Changing a nanobody against a single-stranded DNA-binding protein

The surface this nanobody covers is made of a helix, the loop leading into it and the neighbouring strands, and it mixes aromatic, aliphatic and charged side chains. It belongs to a single-stranded DNA-binding protein from Clostridiaceae, possibly one domain of the full protein. Nothing here is measured: every structure and every effect on binding is a model's prediction.

Target: MNKVTLIGRLTKDADLVDLNDPERKGVTFTLAVDKRHKNINGEREADFIPIIHFTNHYDSLIKYLLKGRLIAISGRISVYSKDQQDGTRKYYTSVVADEIKFLESRKETAI

Starting nanobody: QVQLVESGGGLVQPGRSLRLSCAASGYSIRNYLSAWYRQAPGKQRELVASIVGEDDTNYADSVKGRFTISRDNGKNTVYLQMNSLKPEDTAVYYCNVNGDKYWGQGTQVTVSS

Predicted structure:
Amino acid sequence: MNKVTLIGRLTKDADLVDLNDPERKGVTFTLAVDKRHKNINGEREADFIPIIHFTNHYDSLIKYLLKGRLIAISGRISVYSKDQQDGTRKYYTSVVADEIKFLESRKETAI
Amino acid sequence: QVQLVESGGGLVQPGRSLRLSCAASGYSIRNYLSAWYRQAPGKQRELVASIVGEDDTNYADSVKGRFTISRDNGKNTVYLQMNSLKPEDTAVYYCNVNGDKYWGQGTQVTVSS
Repeated sequence: MNKVTLIGRLTKDADLVDLNDPERKGVTFTLAVDKRHKNINGEREADFIPIIHFTNHYDSLIKYLLKGRLIAISGRISVYSKDQQDGTRKYYTSVVADEIKFLESRKETAI
Repeated sequence: QVQLVESGGGLVQPGRSLRLSCAASGYSIRNYLSAWYRQAPGKQRELVASIVGEDDTNYADSVKGRFTISRDNGKNTVYLQMNSLKPEDTAVYYCNVNGDKYWGQGTQVTVSS
């Protein structure tokens, strides 16, 4: 079983992904997710998690996946590898998101 | 059992208004991107308007200033107010929520003199 649920903020505006395949279009971004504990200097740190979301609705989503937007995602871990010039293999880990929820960062209702 | 039920389409003269509704059942639309798309005969489907949250909206250039997307969380419904309708607005209008997952069946809007 390979399942991930994350809540965090985009570090920058999302980019489009087009691999010349209708099933491989979508959006990609990095999600900043706060660590549970402060570092040795008492500073709060984040994990920077690469996300890809395949969708035919990338044209609507890209307008809302902006720097600082708070979202929740669910999906799975995906690992990709590439051969390097020196003969070694480098591994890249990302999350393939199946669902994106927009968590509003400001109050919609003032009581 | 998630359903999207669209209403409000019809035949109208140029310059008139219509209000489309998309009522969702089976889940809350509050946290998802909602959008209206349209498709005219022989053309590709195009994004008309989208909304996230209460007032975070985007519009196609061809409808800016004439169309307004909104939502009512109490009724779990997304609206498209279409003012100053033109013949080029003639199309089937589709409601979409949560990306590729939920689509309405479409409602016909025809603007003809």

Residues are numbered sequentially along each chain, not by an antibody scheme. Every change is in the binder. Each candidate is made from, and compared with, the best design so far, called the incumbent.

1. Does changing glutamate 54 to histidine and aspartate 100 to glutamine make the binder stickier? No, it is predicted to be about equally sticky, and the starting design remains the incumbent. Position 54, in CDR2, has no steady hold on the target with either residue. In CDR3, Asp100 lies against the target's Thr55, Asn56 and His57, hydrogen-bonding to each, whereas Gln100 only grazes His57. The contacts do not explain why this loss costs so little.

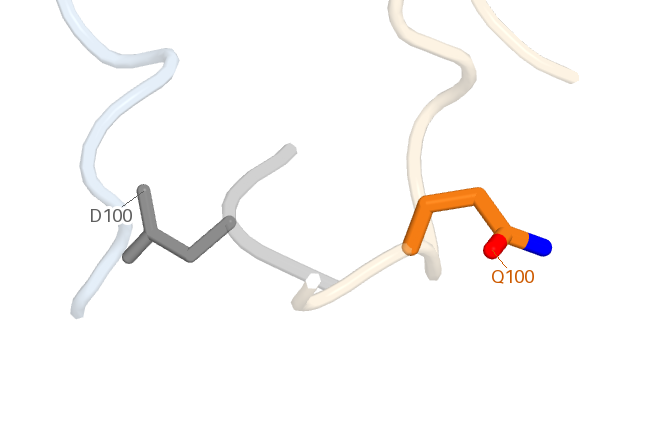
Aspartate 100 to glutamine, with the old binder laid onto the new pose, the old side chain gray and the new one orange; target residues, blue in these close-ups, are too distant to be drawn here. Each close-up shows one of several predicted models, with close polar atoms joined by dashes; the description keeps to bonds found in a majority of the models.

2. What does aspartate 100 to arginine do to binding on its own? It leaves predicted binding about unchanged. The long, positive Arg100 gives up most of the aspartate's contacts with the target loop, but forms a salt bridge with the target's Glu99 and uses its backbone to hydrogen-bond to His57. The binder's Asn96 also picks up His57. One set of polar contacts seems to pay for another, and the incumbent stays.

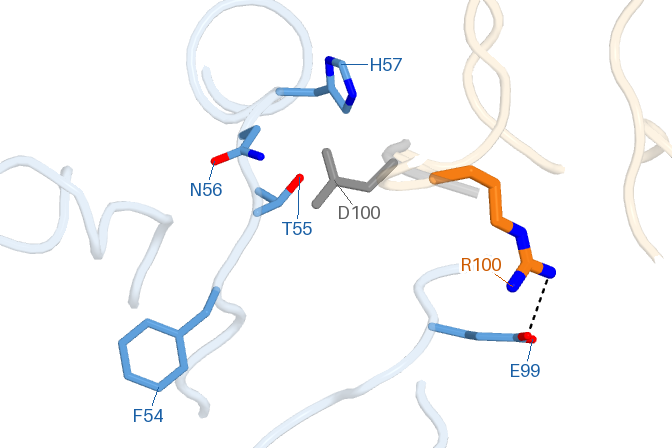
Aspartate 100 to arginine, with the target's Phe54, Thr55, Asn56, His57 and Glu99.

3. Is asparagine 58 to histidine likely to improve, impair or maintain binding? It likely maintains it, by the model's estimate, so the change is not kept. Asn58, in CDR2, rests on Lys63 and Tyr64 of the target helix and hydrogen-bonds to Tyr64 through both backbone and side chain. Histidine offers similar polar groups and reproduces all of this, adding nothing.

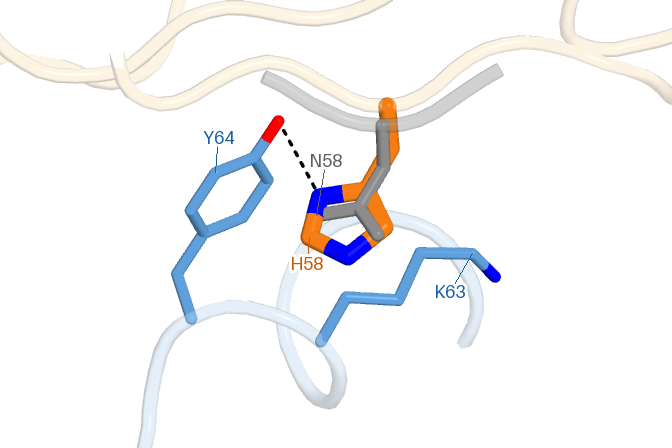
Asparagine 58 to histidine, beside the target's Lys63 and Tyr64.

4. Is tyrosine 32 to threonine, with asparagine 58 to isoleucine, affinity-enhancing, reducing or neutral? The pair is predicted to be affinity-reducing and is dropped. In the incumbent, Tyr32 of CDR1 lies on the target's Glu99 and Lys101 and hydrogen-bonds to Glu99. Threonine has no ring to cover that surface, and isoleucine lacks the polar side chain that Asn58 offers Tyr64. The model cannot place this candidate reliably, so the new contacts are unknown and the blame cannot be divided.

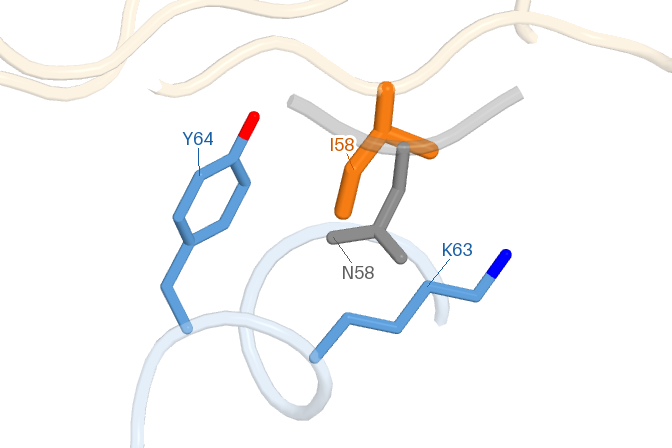
Asparagine 58 to isoleucine, near the target's Lys63 and Tyr64.

5. In what direction, if any, does glycine 53 to lysine move binding? Predicted binding stays roughly put, and so does the incumbent. Gly53, in CDR2, makes no lasting contact, while Lys53 reaches the target's Glu104 and Ser105, and the binder's Asp56 gains a hydrogen bond to the backbone of Arg106. However, the binder loses Asn31's side-chain bond to the Phe102 backbone and Asp56's backbone bond to Tyr64. The gains at the edge appear to be offset by these losses.

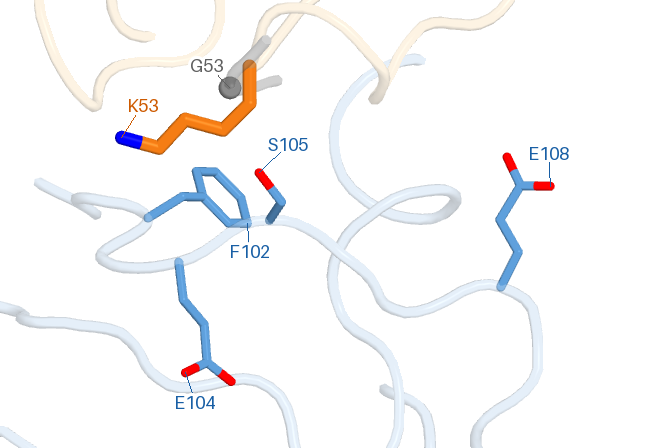
Glycine 53 to lysine, with the target's Phe102, Glu104, Ser105 and Glu108.

6. Does serine 50 to leucine give a stronger or a weaker binder? A much weaker one is predicted, and the candidate is rejected. Ser50, in CDR2, sits against the target's Tyr64 and hydrogen-bonds to it through backbone and side chain. With leucine, no trustworthy pose emerges. The likely reason is that a bulky, greasy side chain both removes the hydroxyl and crowds the tyrosine.

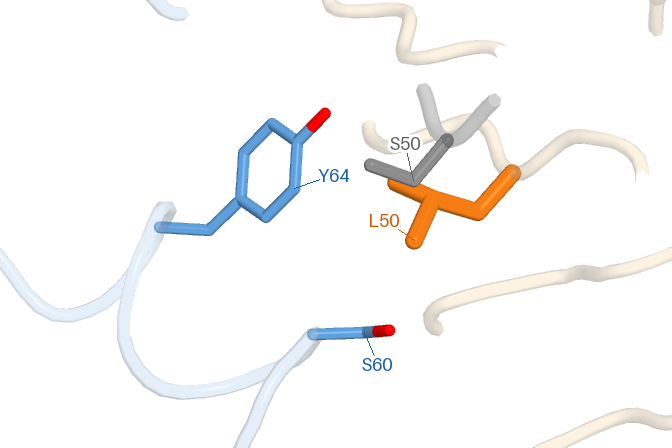
Serine 50 to leucine, near the target's Ser60 and Tyr64.

7. Does valine 52 to threonine, with aspartate 100 to arginine, make the binder stickier? No, it is predicted to be far less sticky, and neither change is kept. Val52, in CDR2, nestles against the target's Tyr64 and Phe102. The candidate's pose is too uncertain to read, but Arg100 alone is tolerated in candidate 2, so suspicion falls on Thr52. Threonine has nearly the shape of valine, yet would put a hydroxyl where the aromatic rings probably favor a methyl group.

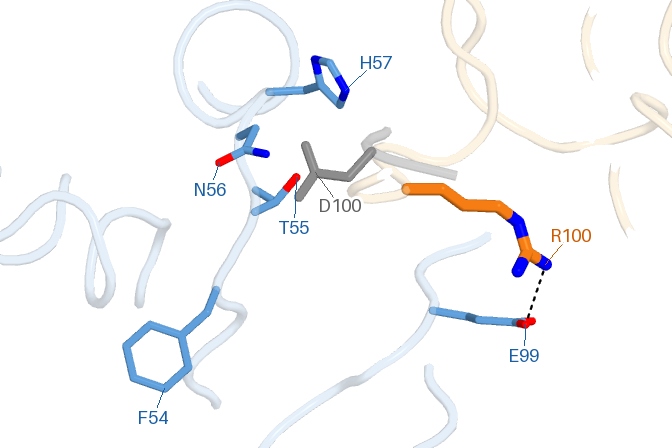
Aspartate 100 to arginine, shown with the target's Phe54, Thr55, Asn56, His57 and Glu99.

8. What does valine 52 to tyrosine, with aspartate 100 to arginine, do to binding? It severely impairs predicted binding, leaving the incumbent in place. Again the model finds no dependable arrangement, and again position 52 is the likelier cause. Tyrosine is far larger than valine and may not fit against the target's Tyr64 and Phe102. Together with the threonine result, this suggests a site sensitive to both size and polarity.

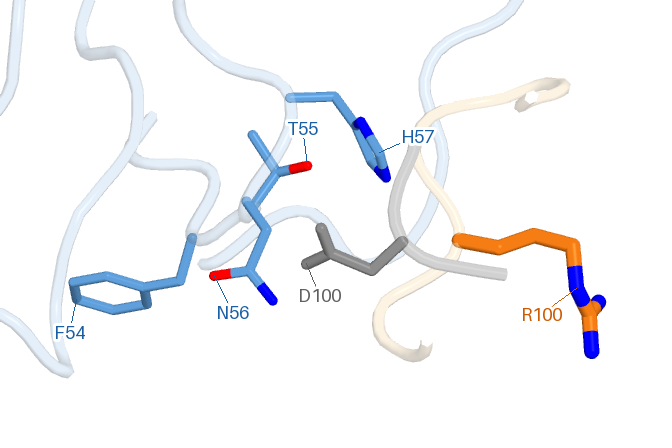
Aspartate 100 to arginine, near the target's Phe54, Thr55, Asn56 and His57.

9. Are tyrosine 32 to histidine and asparagine 58 to aspartate likely to improve, impair or maintain binding? They likely impair it, according to the model, and are discarded. Histidine would offer the target's Glu99 and Lys101 a smaller, more polar ring, while aspartate brings a negative charge toward Lys63 and Tyr64. With no reliable pose and both changes made together, this candidate cannot show which is responsible.

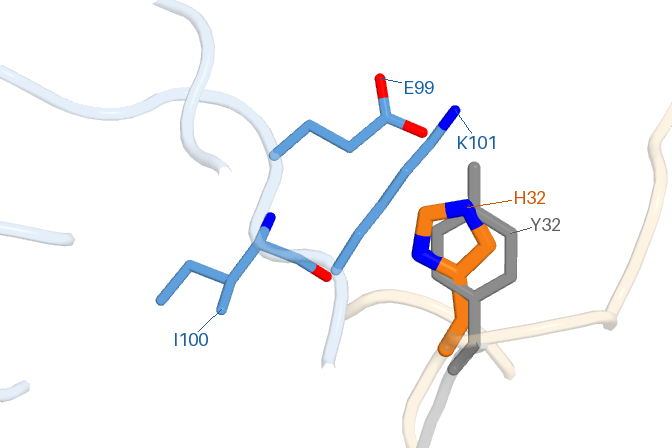
Tyrosine 32 to histidine, with the target's Glu99, Ile100 and Lys101.

10. Is threonine 57 to phenylalanine affinity-enhancing, reducing or neutral? It is predicted to be about affinity-neutral, so the incumbent stands. Thr57, in CDR2, only brushes the target's Tyr64, and the larger Phe57 does no more. The binder's neighbouring Asp56 loses its backbone hydrogen bond to Tyr64 at little apparent cost. An added ring presumably helps only where it has a surface to lie on.

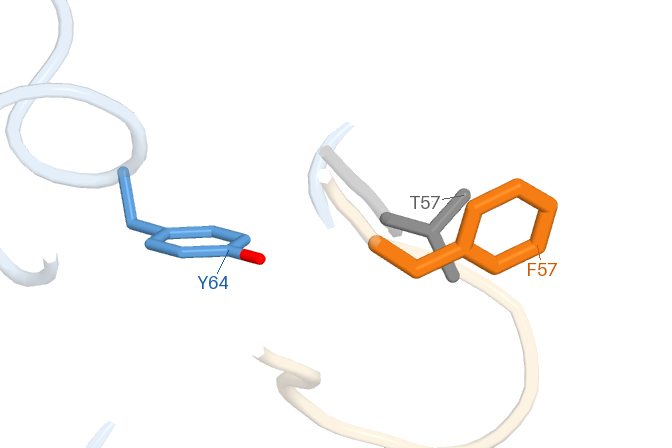
Threonine 57 to phenylalanine, beside the target's Tyr64.

11. Which way, if any, do glycine 53 to asparagine and asparagine 58 to aspartate move binding? Neither way to speak of, in the prediction, and they are not carried forward. Asn53 gains a contact with the target's Ser105. Asp58 forms a salt bridge with Lys63 and keeps its backbone bond to Tyr64, but gives up the side-chain bond and packing on that ring. The binder's Asp56 also loses its backbone bond to Tyr64. Since Asp58 is tolerated here, His32 becomes the likelier problem in candidate 9.

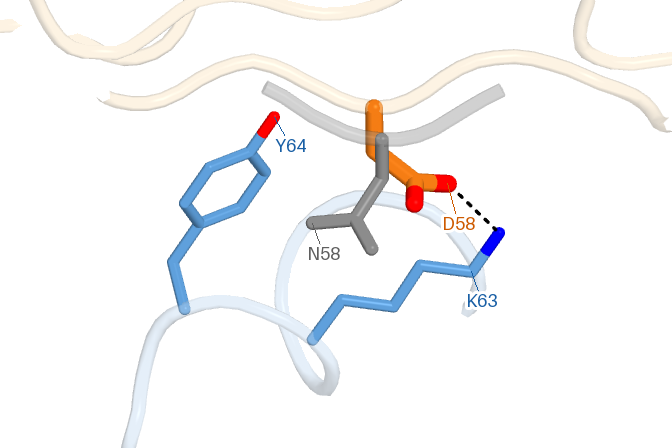
Asparagine 58 to aspartate, with the target's Lys63 and Tyr64.

12. Do serine 50 to isoleucine and glutamate 54 to aspartate give a stronger or a weaker binder? A far weaker one, the model predicts, and the incumbent is unchanged. The candidate cannot be placed with confidence. Glu54 has no steady contact to lose, whereas Ser50 is bonded to the target's Tyr64. Isoleucine, like leucine before it, is bulky and nonpolar, which points to position 50 as the probable cause.

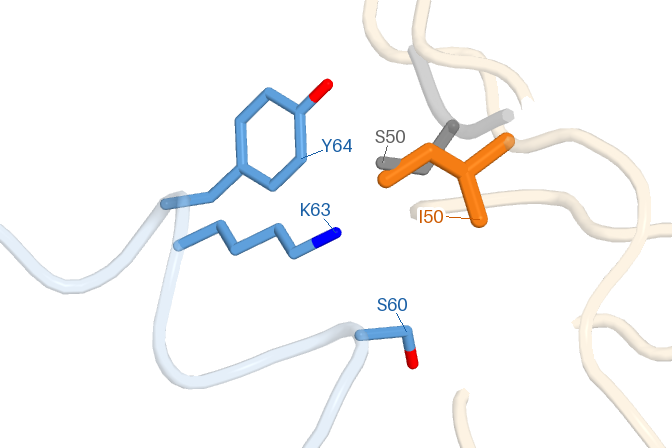
Serine 50 to isoleucine, near the target's Ser60, Lys63 and Tyr64.

13. Does asparagine 31 to proline make the binder stickier? Yes, it is predicted to be stickier, and this candidate becomes the incumbent. In CDR1, Pro31 keeps the asparagine's packing on the target's Lys101 and its backbone-to-backbone hydrogen bond with Phe102, while losing the side-chain bond to the Phe102 backbone. These contacts alone do not explain the gain. Proline restricts the backbone and may hold the loop in a shape that suits the target strand.

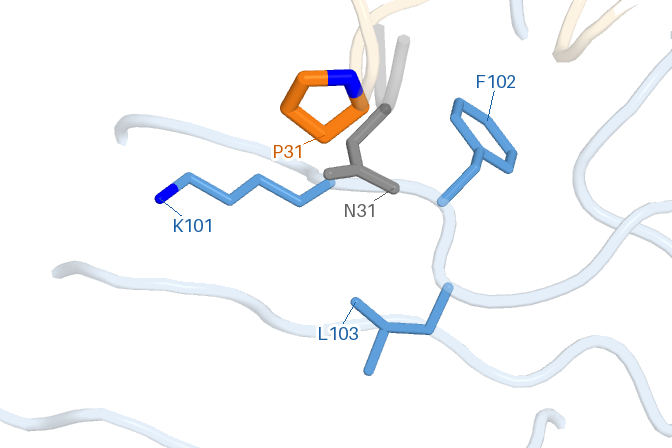
Asparagine 31 to proline, with the target's Lys101, Phe102 and Leu103.

14. What do tyrosine 32 to tryptophan and aspartate 100 to arginine do to binding? They impair predicted binding, so the Pro31 design stays the incumbent. Trp32 spreads over the target's Glu99, Ile100 and Lys101 without hydrogen-bonding to Glu99, and the binder's Asn98 loses its bond to that glutamate too. Arg100 trades the contacts with Thr55, Asn56 and His57 for a salt bridge to Glu99. Arginine is tolerated in the starting design, so the oversized ring is a plausible cause, though the two may interfere with each other around Glu99.

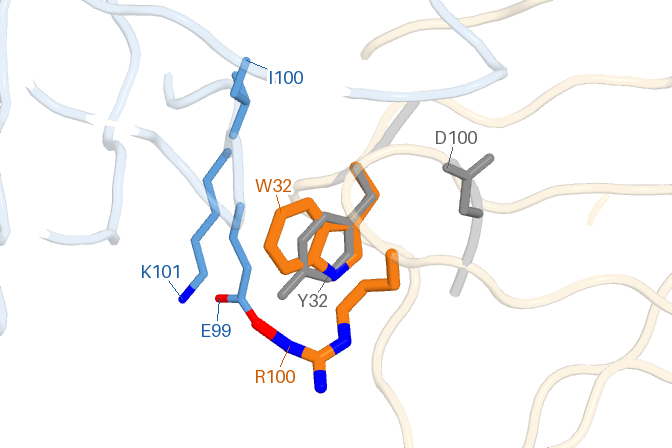
Tyrosine 32 to tryptophan and aspartate 100 to arginine, with the old binder laid onto the new pose, near the target's Glu99, Ile100 and Lys101.

15. Are leucine 33 to isoleucine and asparagine 58 to isoleucine likely to improve, impair or maintain binding? They likely maintain it, as modelled, and the incumbent holds. In CDR1, Ile33 keeps the target's Leu61 and Tyr64 and swaps Ser60 for Phe102. Ile58 still rests on Lys63 and Tyr64, but without hydrogen bonds. The binder also loses the contacts of Tyr37 with Asp59, Leu47 with Ser60 and Asn98 with Glu99. Nonpolar packing seems to suffice at position 58, which points toward Thr32 as the trouble in candidate 4.

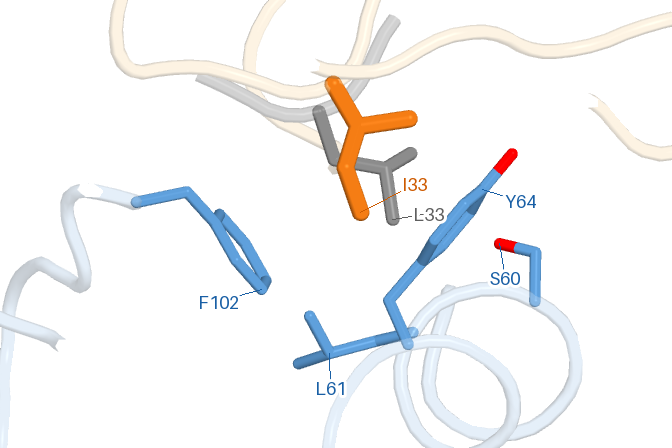
Leucine 33 to isoleucine, with the target's Ser60, Leu61, Tyr64 and Phe102.

16. Is proline 31 to glutamate, with valine 52 to tyrosine, affinity-enhancing, reducing or neutral? It is predicted to be strongly affinity-reducing and is set aside. No credible pose remains to compare with the incumbent's hold on the target's Lys101, Phe102 and Tyr64. Glutamate removes the helpful proline, and Tyr52 already accompanies a large loss in candidate 8. Crowding at position 52 could account for the result, so little can be concluded about Glu31 itself.

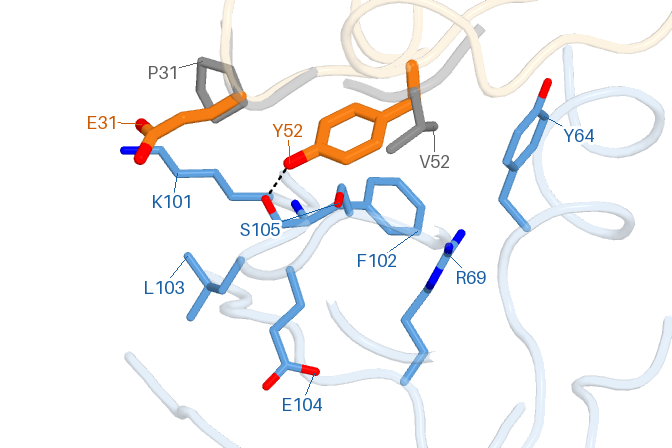
Proline 31 to glutamate and valine 52 to tyrosine, with the target's Tyr64, Arg69 and Lys101 through Ser105.

17. In what direction, if any, do tyrosine 32 to phenylalanine and glycine 99 to leucine move binding? Sharply upward, the model predicts, and both are kept. Phe32 still lies on the target's Glu99 and Lys101, though without the hydroxyl's hydrogen bond. In CDR3, Gly99 scarcely reaches the target's His57, whereas Leu99 packs against His57 and Leu61 and bonds to His57 through its backbone. The binder's own Lys101 gains a salt bridge with the target's Glu99. The contacts of binder Leu33 with Ser60, Tyr37 with Asp59 and the Asp56 backbone with Tyr64 are lost. Filling a gap with leucine is an attractive explanation, but neither change is tested alone.

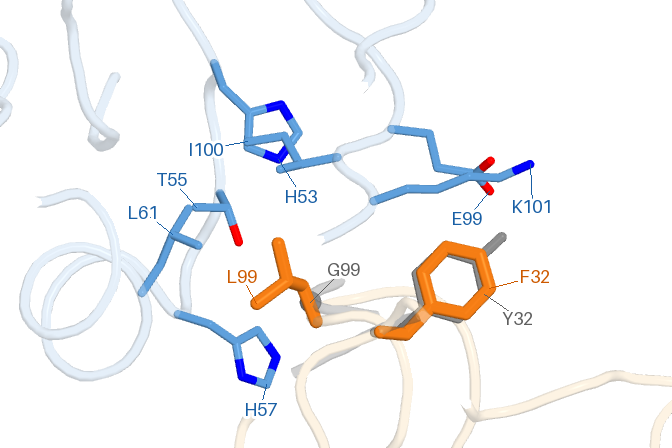
Tyrosine 32 to phenylalanine and glycine 99 to leucine, with the target's His53, Thr55, His57, Leu61, Glu99, Ile100 and Lys101.

Candidate 17 is the best design overall, carrying Pro31, Phe32 and Leu99. It is predicted to bind far better than the starting design, though confidence in its modelled interface is only moderate.

Final nanobody: QVQLVESGGGLVQPGRSLRLSCAASGYSIRPFLSAWYRQAPGKQRELVASIVGEDDTNYADSVKGRFTISRDNGKNTVYLQMNSLKPEDTAVYYCNVNLDKYWGQGTQVTVSS

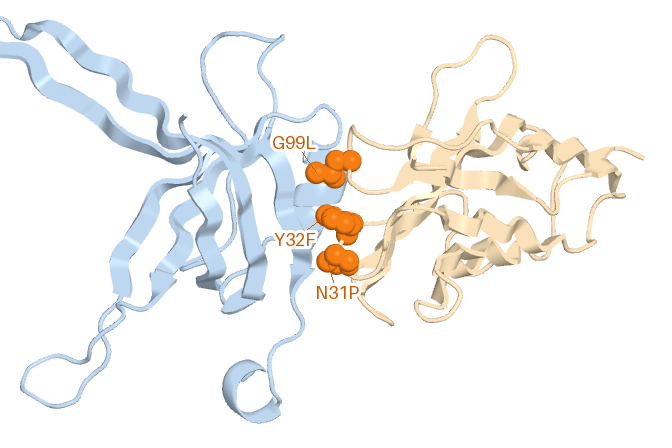
The whole final complex, with the target pale blue, the binder pale orange and the side chains that differ from the start as orange spheres.

What does this target want from a binder? Around its Tyr64, Phe102 and Leu61, the predictions favor a close fit: a small polar serine at binder position 50, a compact nonpolar valine at 52 and an aliphatic side chain at 33. The binder's Asp56 adds a salt bridge to the target's Arg69. Along the target strand from Glu99 to Phe102, they favor proline at 31 and a six-membered aromatic ring at 32. Against the target's His57 and Leu61, they favor leucine at 99, at least in company with Phe32, while the framework's Tyr37 and Trp103 also cover His57.

Binder positions 53, 54, 57, 58 and 100 accept some substitutions, but show no predicted gain from them, even with new salt bridges. The predictions argue against bulky nonpolar residues at 50 and, less directly because these come in paired changes, against threonine or tyrosine at 52 and threonine, histidine or tryptophan at 32.